# Tuning a minibinder against a Chloroflexota NUDIX protein

The starting design is a 75-residue helical minibinder that rests its second and third helices, and the loop between them, against a NUDIX domain-containing protein from Chloroflexota. Every structure and binding outcome here is computed rather than measured.

Target sequence: MPLLTTLHRADGINIHGKIIERTAVRAVIQRGQSLLMIFSAHVGDYKVPGGGVDAGETHEQALHREVSEECGAELSHIGEEIGSVVEYNHAKNDGFETFKMTSHYYRCEVTDGFGAQNLDGYERDLGFMPAWIEIDDAIRINKLALSTVNAPGWLRREIFVLEYLRNDGGTSLITHRQ

Starting binder: MKEKEFDEIFEKYKKEFEELIKGLSEEKRKEYEEIFELRFEIPFKYLKKGANPEQIDRFFEISLNFIKKKIKEDK

The predicted pose of the binder on its target:
Amino acid sequence: MPLLTTLHRADGINIHGKIIERTAVRAVIQRGQSLLMIFSAHVGDYKVPGGGVDAGETHEQALHREVSEECGAELSHIGEEIGSVVEYNHAKNDGFETFKMTSHYYRCEVTDGFGAQNLDGYERDLGFMPAWIEIDDAIRINKLALSTVNAPGWLRREIFVLEYLRNDGGTSLITHRQ
Amino acid sequence: MKEKEFDEIFEKYKKEFEELIKGLSEEKRKEYEEIFELRFEIPFKYLKKGANPEQIDRFFEISLNFIKKKIKEDK
Repeated sequence: MPLLTTLHRADGINIHGKIIERTAVRAVIQRGQSLLMIFSAHVGDYKVPGGGVDAGETHEQALHREVSEECGAELSHIGEEIGSVVEYNHAKNDGFETFKMTSHYYRCEVTDGFGAQNLDGYERDLGFMPAWIEIDDAIRINKLALSTVNAPGWLRREIFVLEYLRNDGGTSLITHRQ
Repeated sequence: MKEKEFDEIFEKYKKEFEELIKGLSEEKRKEYEEIFELRFEIPFKYLKKGANPEQIDRFFEISLNFIKKKIKEDK
């Protein structure tokens, strides 16, 4: 599976130190030039649906759960992994120096229509809202959000992936060479 | 019904936005008009298809406060 990029969320990260790792899965659900994404009113950004893989879950199970919870949508197909993005940050856990997040992006399809979301109270109040949005518009909006002092650390990853998808629909020259 | 209510909410915040930028230079007004496009108009276009009016009002309130803060920072 191709590594698309590696991002450092801070300076001075020792990638050879003691690392705690997390794995996330993210569903790229595309129709034409539009993606199904989650808008956060609080941040003013669009995210690809997804999240951390829980203990005992497969990637497929986590994708189904996250898309259902965040979008109220049912996956009809989980396709190929487009690639992964690695992010390093300073660890917050005692005994670890470095935090490593690996996000795996999969092409997915959903059934038509939206059912009910399963948002917590915080998410409902902040207006986590699924929407089909054109990729170029999502990039422009996320770049504005990135320009703020309180920009989420993961926003650079989302912008990178959106630009990657726009340019070649997720085709990786490294992984597709025969 | 939701269409009329959405229009009323949008116009409320558009008027407030216009008052916020009224005293700025022409260059700054154009800059903030682009920010209004990105924080109000474009998201509204996509979100009104699935959101309810309360969600849209809350989103617009947050977005207006973002603009107020940014204007204050520009001094």

The binder's helix 2 lies along a target helix bearing Asp137, Arg140, Ile141 and Leu144. Binder residues Ile35, Leu38 and Ile42 supply nonpolar contact, Glu37 and Lys45 form salt bridges, and Arg39 hydrogen-bonds to the backbone of target Val43. In the binder's loop, Tyr46 covers target residues 132 to 134 and hydrogen-bonds to Asp137, while Leu47 meets target Phe39 and Met129. From helix 3, binder Phe59 sits against target Phe39 and Ala41, and binder Phe66 against target Leu144 and Thr148.

Each round mutates the running best, initially this design, and is compared with it.

## Round 1

Ile35Tyr + Arg39Glu + Gln55Ala is predicted to be very harmful. The model cannot place this binder reliably, so there are no new contacts to read. Previously, binder Ile35 and Arg39 both touched target Leu144, and binder Gln55 touched target Met129. Glutamate cannot donate arginine's hydrogen bond to the target backbone, which may matter, but the three mutations cannot be separated.

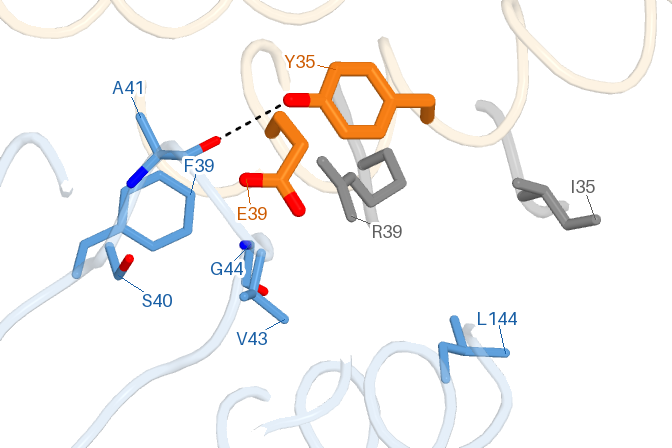
Arg39Glu and Ile35Tyr near target Val43 and Leu144, with old side chains in gray, new ones in orange and target residues in blue. Only one of the repeated predictions is pictured each time, with dashes for its possible hydrogen bonds; the discussion ignores those that don't recur across predictions.

## Round 2

Gln55Glu underperforms in silico. The helix 3 glutamine lay against target Met129, whereas the glutamate only grazes it. The two are nearly the same shape, so the likely cost is a charge, which prefers water, beside a nonpolar side chain.

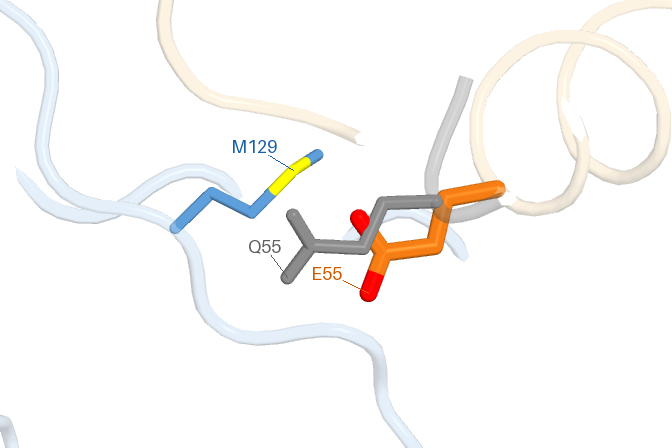
Gln55Glu beside target Met129.

## Round 3

With Ile42Leu + Tyr46Glu + Leu47Glu, the binder is predicted to bind worse. Binder Leu42 keeps target Asp137 and Ile141 and adds Ile133. Binder Glu46 finds a hydrogen bond to target Ser34, but loses the tyrosine's bond to Asp137 and sits near the like charge of Glu134. Binder Glu47 leaves target Phe39 and Met129 for Phe114.

The whole binder shifts, giving up helix 2 contacts with target Arg140 and Leu144. The two new charges are plausible causes, though neither is tested alone.

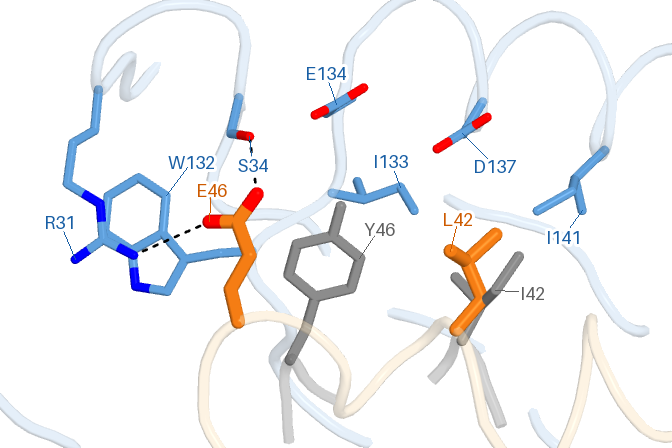
Tyr46Glu and Ile42Leu near target Ser34, Glu134, Asp137 and Ile141, with the old binder laid onto the new pose.

## Round 4

Lys48Pro + Gly50Phe + Gln55Glu outperforms the starting design in silico and becomes the running best. Binder loop residues Lys48 and Gly50 had no lasting target contact. Now Pro48 rests on target Met129, and Phe50 on target Phe114 and Pro130, while binder Glu55 only skims the surface. Binder Phe59 also gains target Gly44, although Ile35, Lys45 and Leu47 each lose a contact.

Because Gln55Glu alone was unfavorable, the gain probably comes from one or both loop mutations. They add nonpolar contact, and introducing proline while removing glycine may also stiffen the loop.

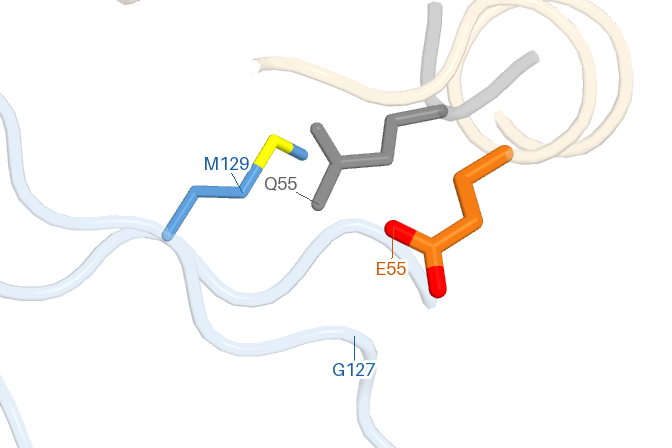
Gln55Glu near target Gly127 and Met129.

## Round 5

Ala51Glu makes the design much less likely to bind, by the model. The binder's loop alanine brushed target Met129, and the glutamate holds no contact. Its neighbor Phe50 also loses target Phe114 and Pro130, though binder Leu47 regains target Phe39. A larger, charged residue here appears to unseat the loop.

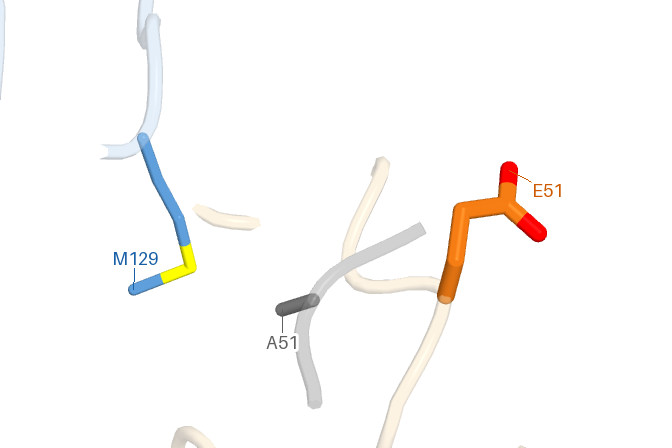
Ala51Glu near target Met129.

## Round 6

Asn52Thr + Arg58Gln + Phe66Gln is predicted to bind far worse. Binder positions 52 and 58 have no stable target contact before or after. Binder Phe66 lay against target Leu144, and the polar glutamine lets go of it. Binder Pro43 and Phe50 each lose a contact too. The missing ring is the most visible explanation, but the other mutations could affect the binder's own shape.

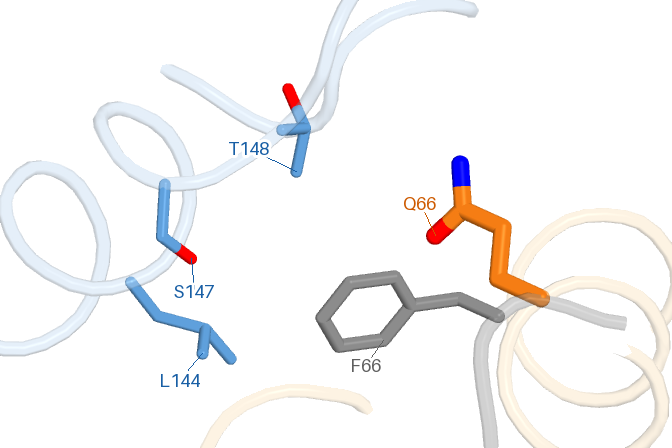
Phe66Gln near target Leu144, Ser147 and Thr148.

## Round 7

Leu47Ala + Phe66Gln + Lys70Met is predicted to be harmful. Binder position 47 has no firm contact either way, and binder Gln66 and Met70 only graze target Leu144. The binder moves, losing the salt bridge from its Glu37 to target Arg140 and the contacts of its Tyr46 with target Trp132 and Ile133. Phe66Gln is shared with round 6, which suggests, without isolating it, that Leu144 favors a nonpolar partner.

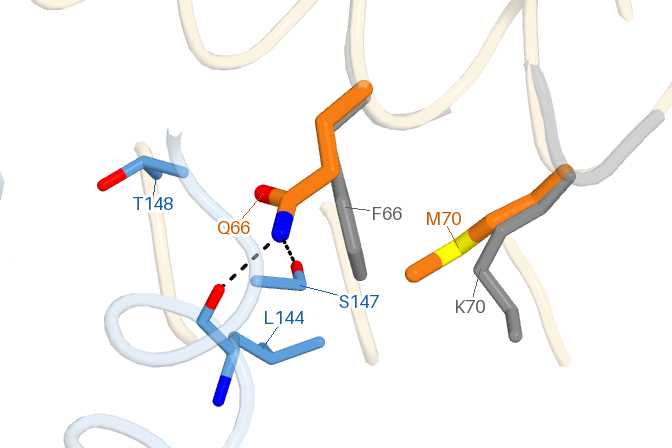
Phe66Gln and Lys70Met near target Leu144, Ser147 and Thr148, with the old binder laid onto the new pose.

## Round 8

Met1Ser is predicted to be harmless, with no gain either, and is not kept. Neither residue at the binder's N-terminus engages the target. Contacts elsewhere still change: binder Lys45 regains its salt bridge to target Asp137, for example, and binder Phe50 loses target Phe114. Individual contacts can evidently come and go without changing the outcome.

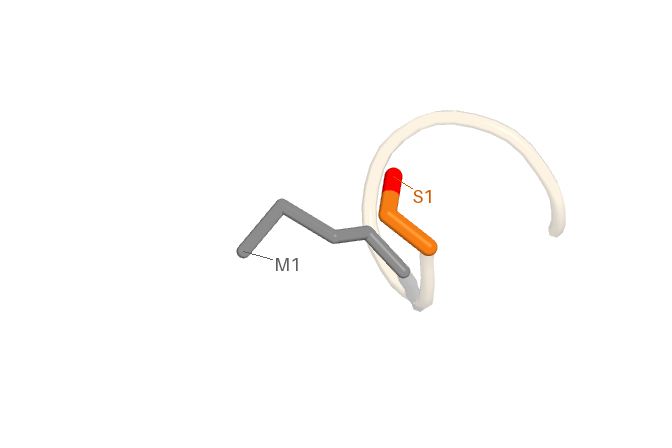
Met1Ser, with the old binder laid onto the new pose and no target residue close enough to draw.

## Round 9

Ile42Leu is predicted to be helpful and joins the running best. In helix 2, both side chains lie against target Asp137 and Ile141, while binder Pro43 and Phe50 each drop a contact, so the contacts do not explain the gain. Leucine favors helices more than the beta-branched isoleucine does, and may also fit better. This result points to the two glutamates as the trouble in round 3.

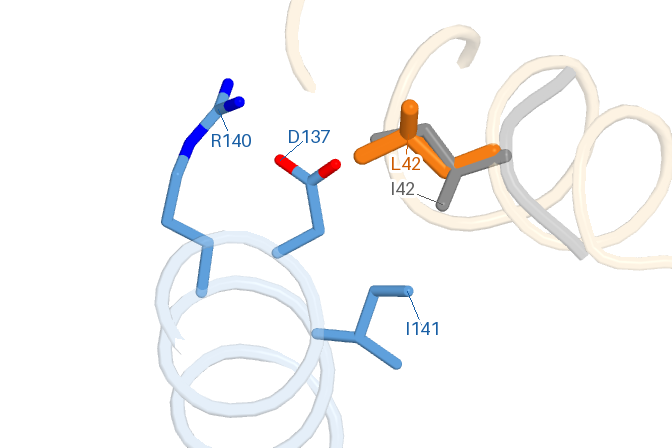
Ile42Leu beside target Asp137, Arg140 and Ile141.

## Round 10

Arg39Phe + Ala51Arg + Phe59Gln underperforms badly in silico. The binder's new Phe39 meets the target's Phe39, Gly44 and Ile141, but cannot make the arginine's hydrogen bond to Val43. Binder Arg51 hydrogen-bonds to target Gln117 and the Phe128 backbone, while approaching the like charge of Arg124. Binder Gln59 abandons target Phe39, Ala41 and Gly44 for the Gly127 backbone.

The binder shifts, and its Leu38 leaves target Arg140 and Leu144. The new hydrogen bonds apparently do not make up for the original fit.

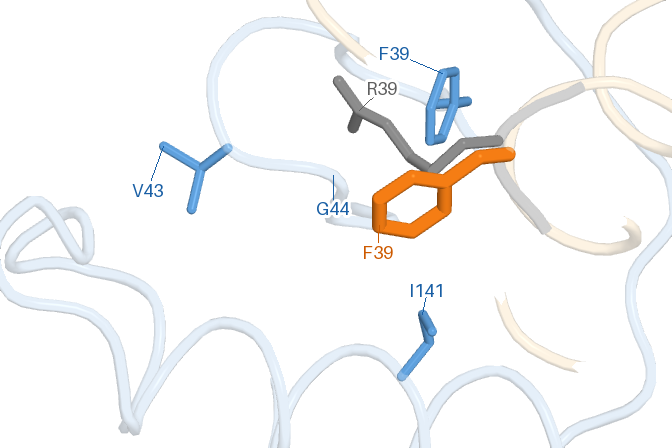
Arg39Phe near target Phe39, Val43, Gly44 and Ile141, with the old binder laid onto the new pose.

## Round 11

Glu37Lys leaves predicted binding about the same and is not carried forward. The helix 2 glutamate formed a salt bridge with target Arg140, and the lysine makes no lasting contact. Even a charge reversal is tolerated, perhaps because water competes for this pairing and the lysine can turn away.

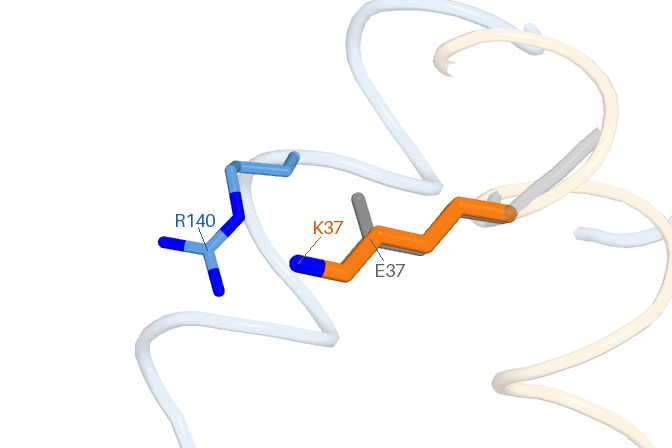
Glu37Lys near target Arg140.

## Round 12

After Phe59Met, the binder is far less likely to bind, by the model. The helix 3 ring spanned target Phe39, Ala41 and Gly44, and methionine keeps only Ala41. Being nonpolar seems insufficient here. A broad, rigid ring can cover small residues and meet another aromatic in a way that a slim, flexible chain cannot.

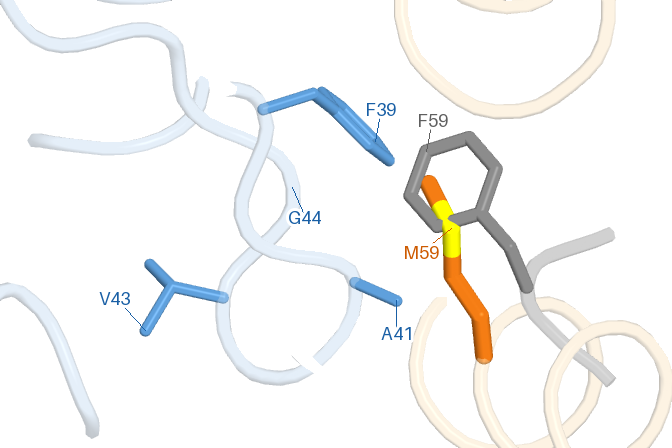
Phe59Met near target Phe39, Ala41 and Gly44.

## Round 13

Lys70Met makes no appreciable difference in silico, so lysine stays. Neither side chain at this helix 3 position settles on the target. That makes it an unlikely cause of the decline in round 7, although the background now includes Leu42.

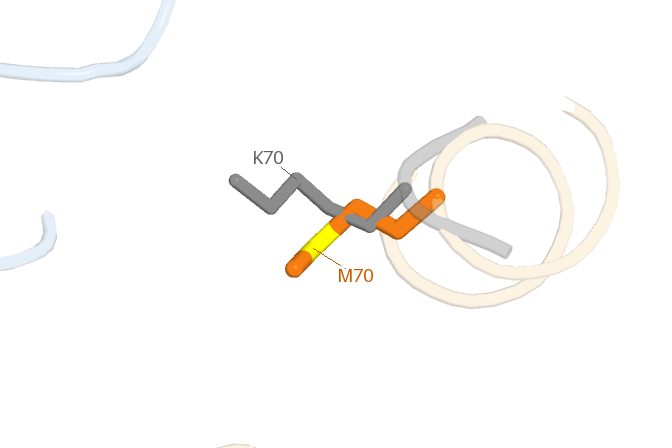
Lys70Met, with no target residue close enough to draw.

## Round 14

Pro48Glu is predicted to be strongly harmful. In the running best, the binder's loop proline nestles against target Phe39, Met129 and Ala131, and glutamate retains none of them. Binder Leu38 and Phe59 also lose contacts, while those gained by Pro43, Leu47 and Phe50 do not compensate. This nonpolar patch seems to suit a compact, uncharged residue, and proline's constrained backbone may help too.

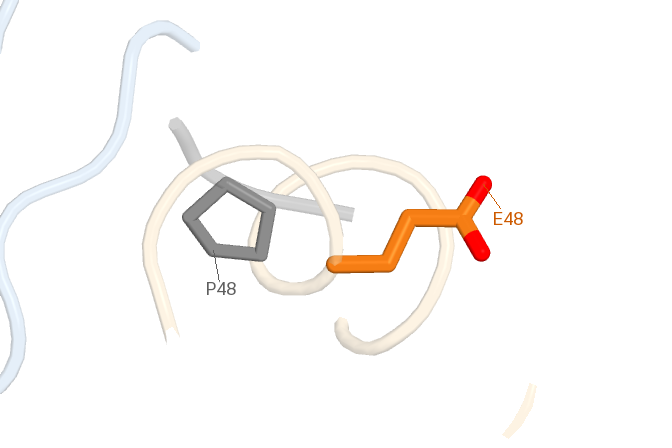
Pro48Glu, with the old binder laid onto the new pose and no target residue close enough to draw.

## Round 15

For Pro43Met + Ala51Phe + Lys69Glu, the model predicts much worse binding and finds no dependable placement. Binder Pro43 lightly touched target Tyr46 and Ile141, binder Ala51 brushed target Met129, and binder Lys69 had no steady partner. Enlarging two residues near the target might crowd the interface, but there are no new contacts to support that reading.

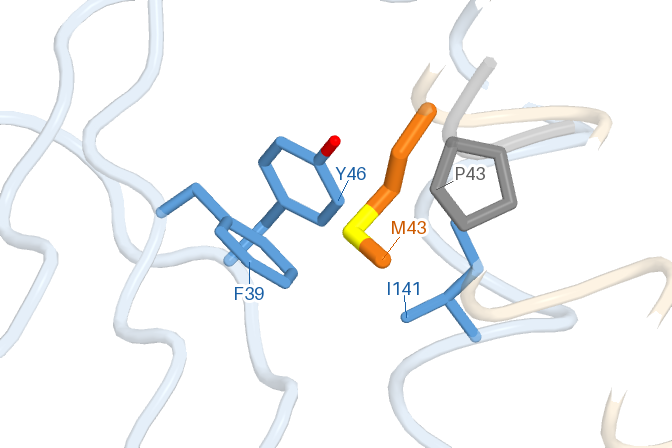
Pro43Met near target Phe39, Tyr46 and Ile141.

## Round 16

Glu37Ile + Tyr46Asp + Phe66Tyr falls far behind the running best in silico. Binder Ile37 forfeits the salt bridge, which round 11 suggests is dispensable. Binder Tyr66 keeps target Leu144 and trades contact with Thr148 for a hydrogen bond to Ser147. Binder Asp46 loses everything the tyrosine had with target Ile133, Glu134 and Asp137. A short acid facing two target acids is the leading suspect, echoing round 3, though it is not isolated.

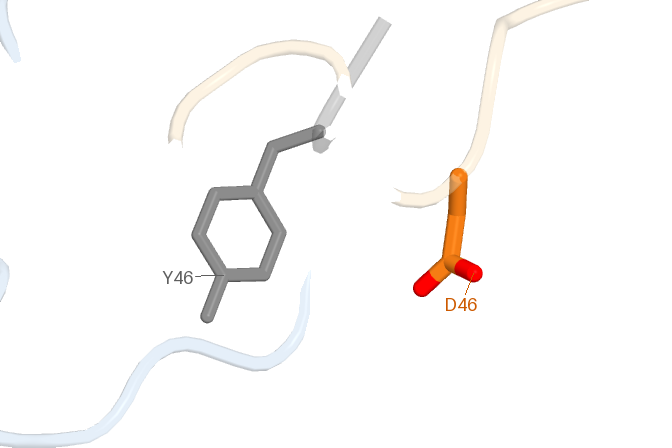
Tyr46Asp, with the old binder laid onto the new pose and no target residue close enough to draw.

## Round 17

Glu34Arg + Leu42Pro + Phe66Leu is much less likely to bind, by the model, and yields no trustworthy pose. Binder Glu34 only skimmed target Arg140, whereas binder Leu42 lay on target Asp137 and Ile141, and binder Phe66 on target Leu144 and Thr148. Proline lacks the backbone hydrogen that a helix needs and may distort helix 2, but the other mutations could contribute.

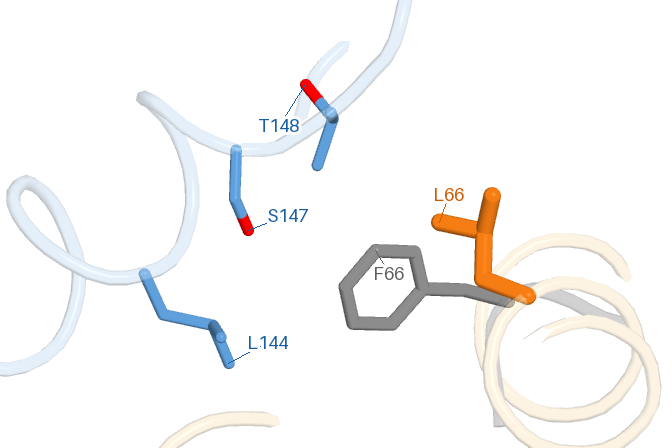
Phe66Leu near target Leu144, Ser147 and Thr148, with the variant laid onto the earlier design's pose.

## Round 18

Phe50Gln is predicted to bind far worse. The binder's loop ring lay against target Gln117 and Pro130, while glutamine merely brushes Gly115. Binder Phe66 also loses target Leu144, although binder Ile56 picks up target Met129. Aromatic rings stack well on proline, and a flexible amide probably cannot replace that surface.

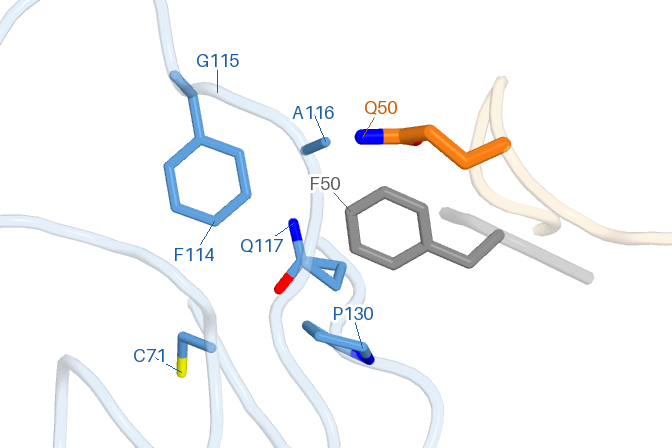
Phe50Gln near target Gly115, Gln117 and Pro130.

## What this target wants

The overall best is the round 9 design, carrying Ile42Leu + Lys48Pro + Gly50Phe + Gln55Glu. It is predicted to bind far better than the start, with a confidently modelled interface.

Final binder: MKEKEFDEIFEKYKKEFEELIKGLSEEKRKEYEEIFELRFELPFKYLPKFANPEEIDRFFEISLNFIKKKIKEDK

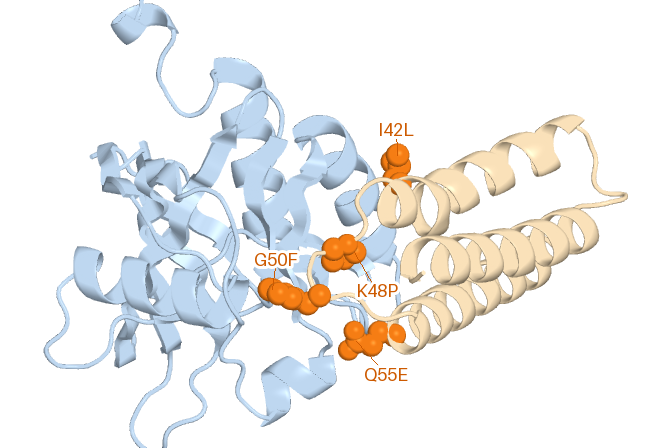
The final complex, with the target in pale blue, the binder in pale orange and side chains that differ from the start as orange spheres.

The predictions favor shaped, nonpolar contact. The clearest evidence comes from single mutations at three binder positions: Pro48 against target Phe39, Met129 and Ala131, Phe50 against target Gln117 and Pro130, and Phe59 across target Phe39, Ala41 and Gly44. Binder position 42, facing target Asp137 and Ile141, does better with leucine than isoleucine, and position 51 with alanine than glutamate.

Combined mutations suggest, less firmly, keeping binder Arg39 for the target Val43 backbone, binder Tyr46 for target Ile133, Glu134 and Asp137, and binder Phe66 for target Leu144 and Thr148. Binder Leu38 lies along the target helix and binder Lys49 forms a backbone hydrogen bond with target Pro130, but neither is tested. Binder positions 1, 37 and 70 tolerate the single changes tried.

The predictions argue against acidic side chains at binder positions 48 and 51, and probably 46. Even the retained Glu55 is unfavorable on its own. They also discourage replacing the rings at 50 and 59 with flexible chains and, more tentatively, putting proline at position 42.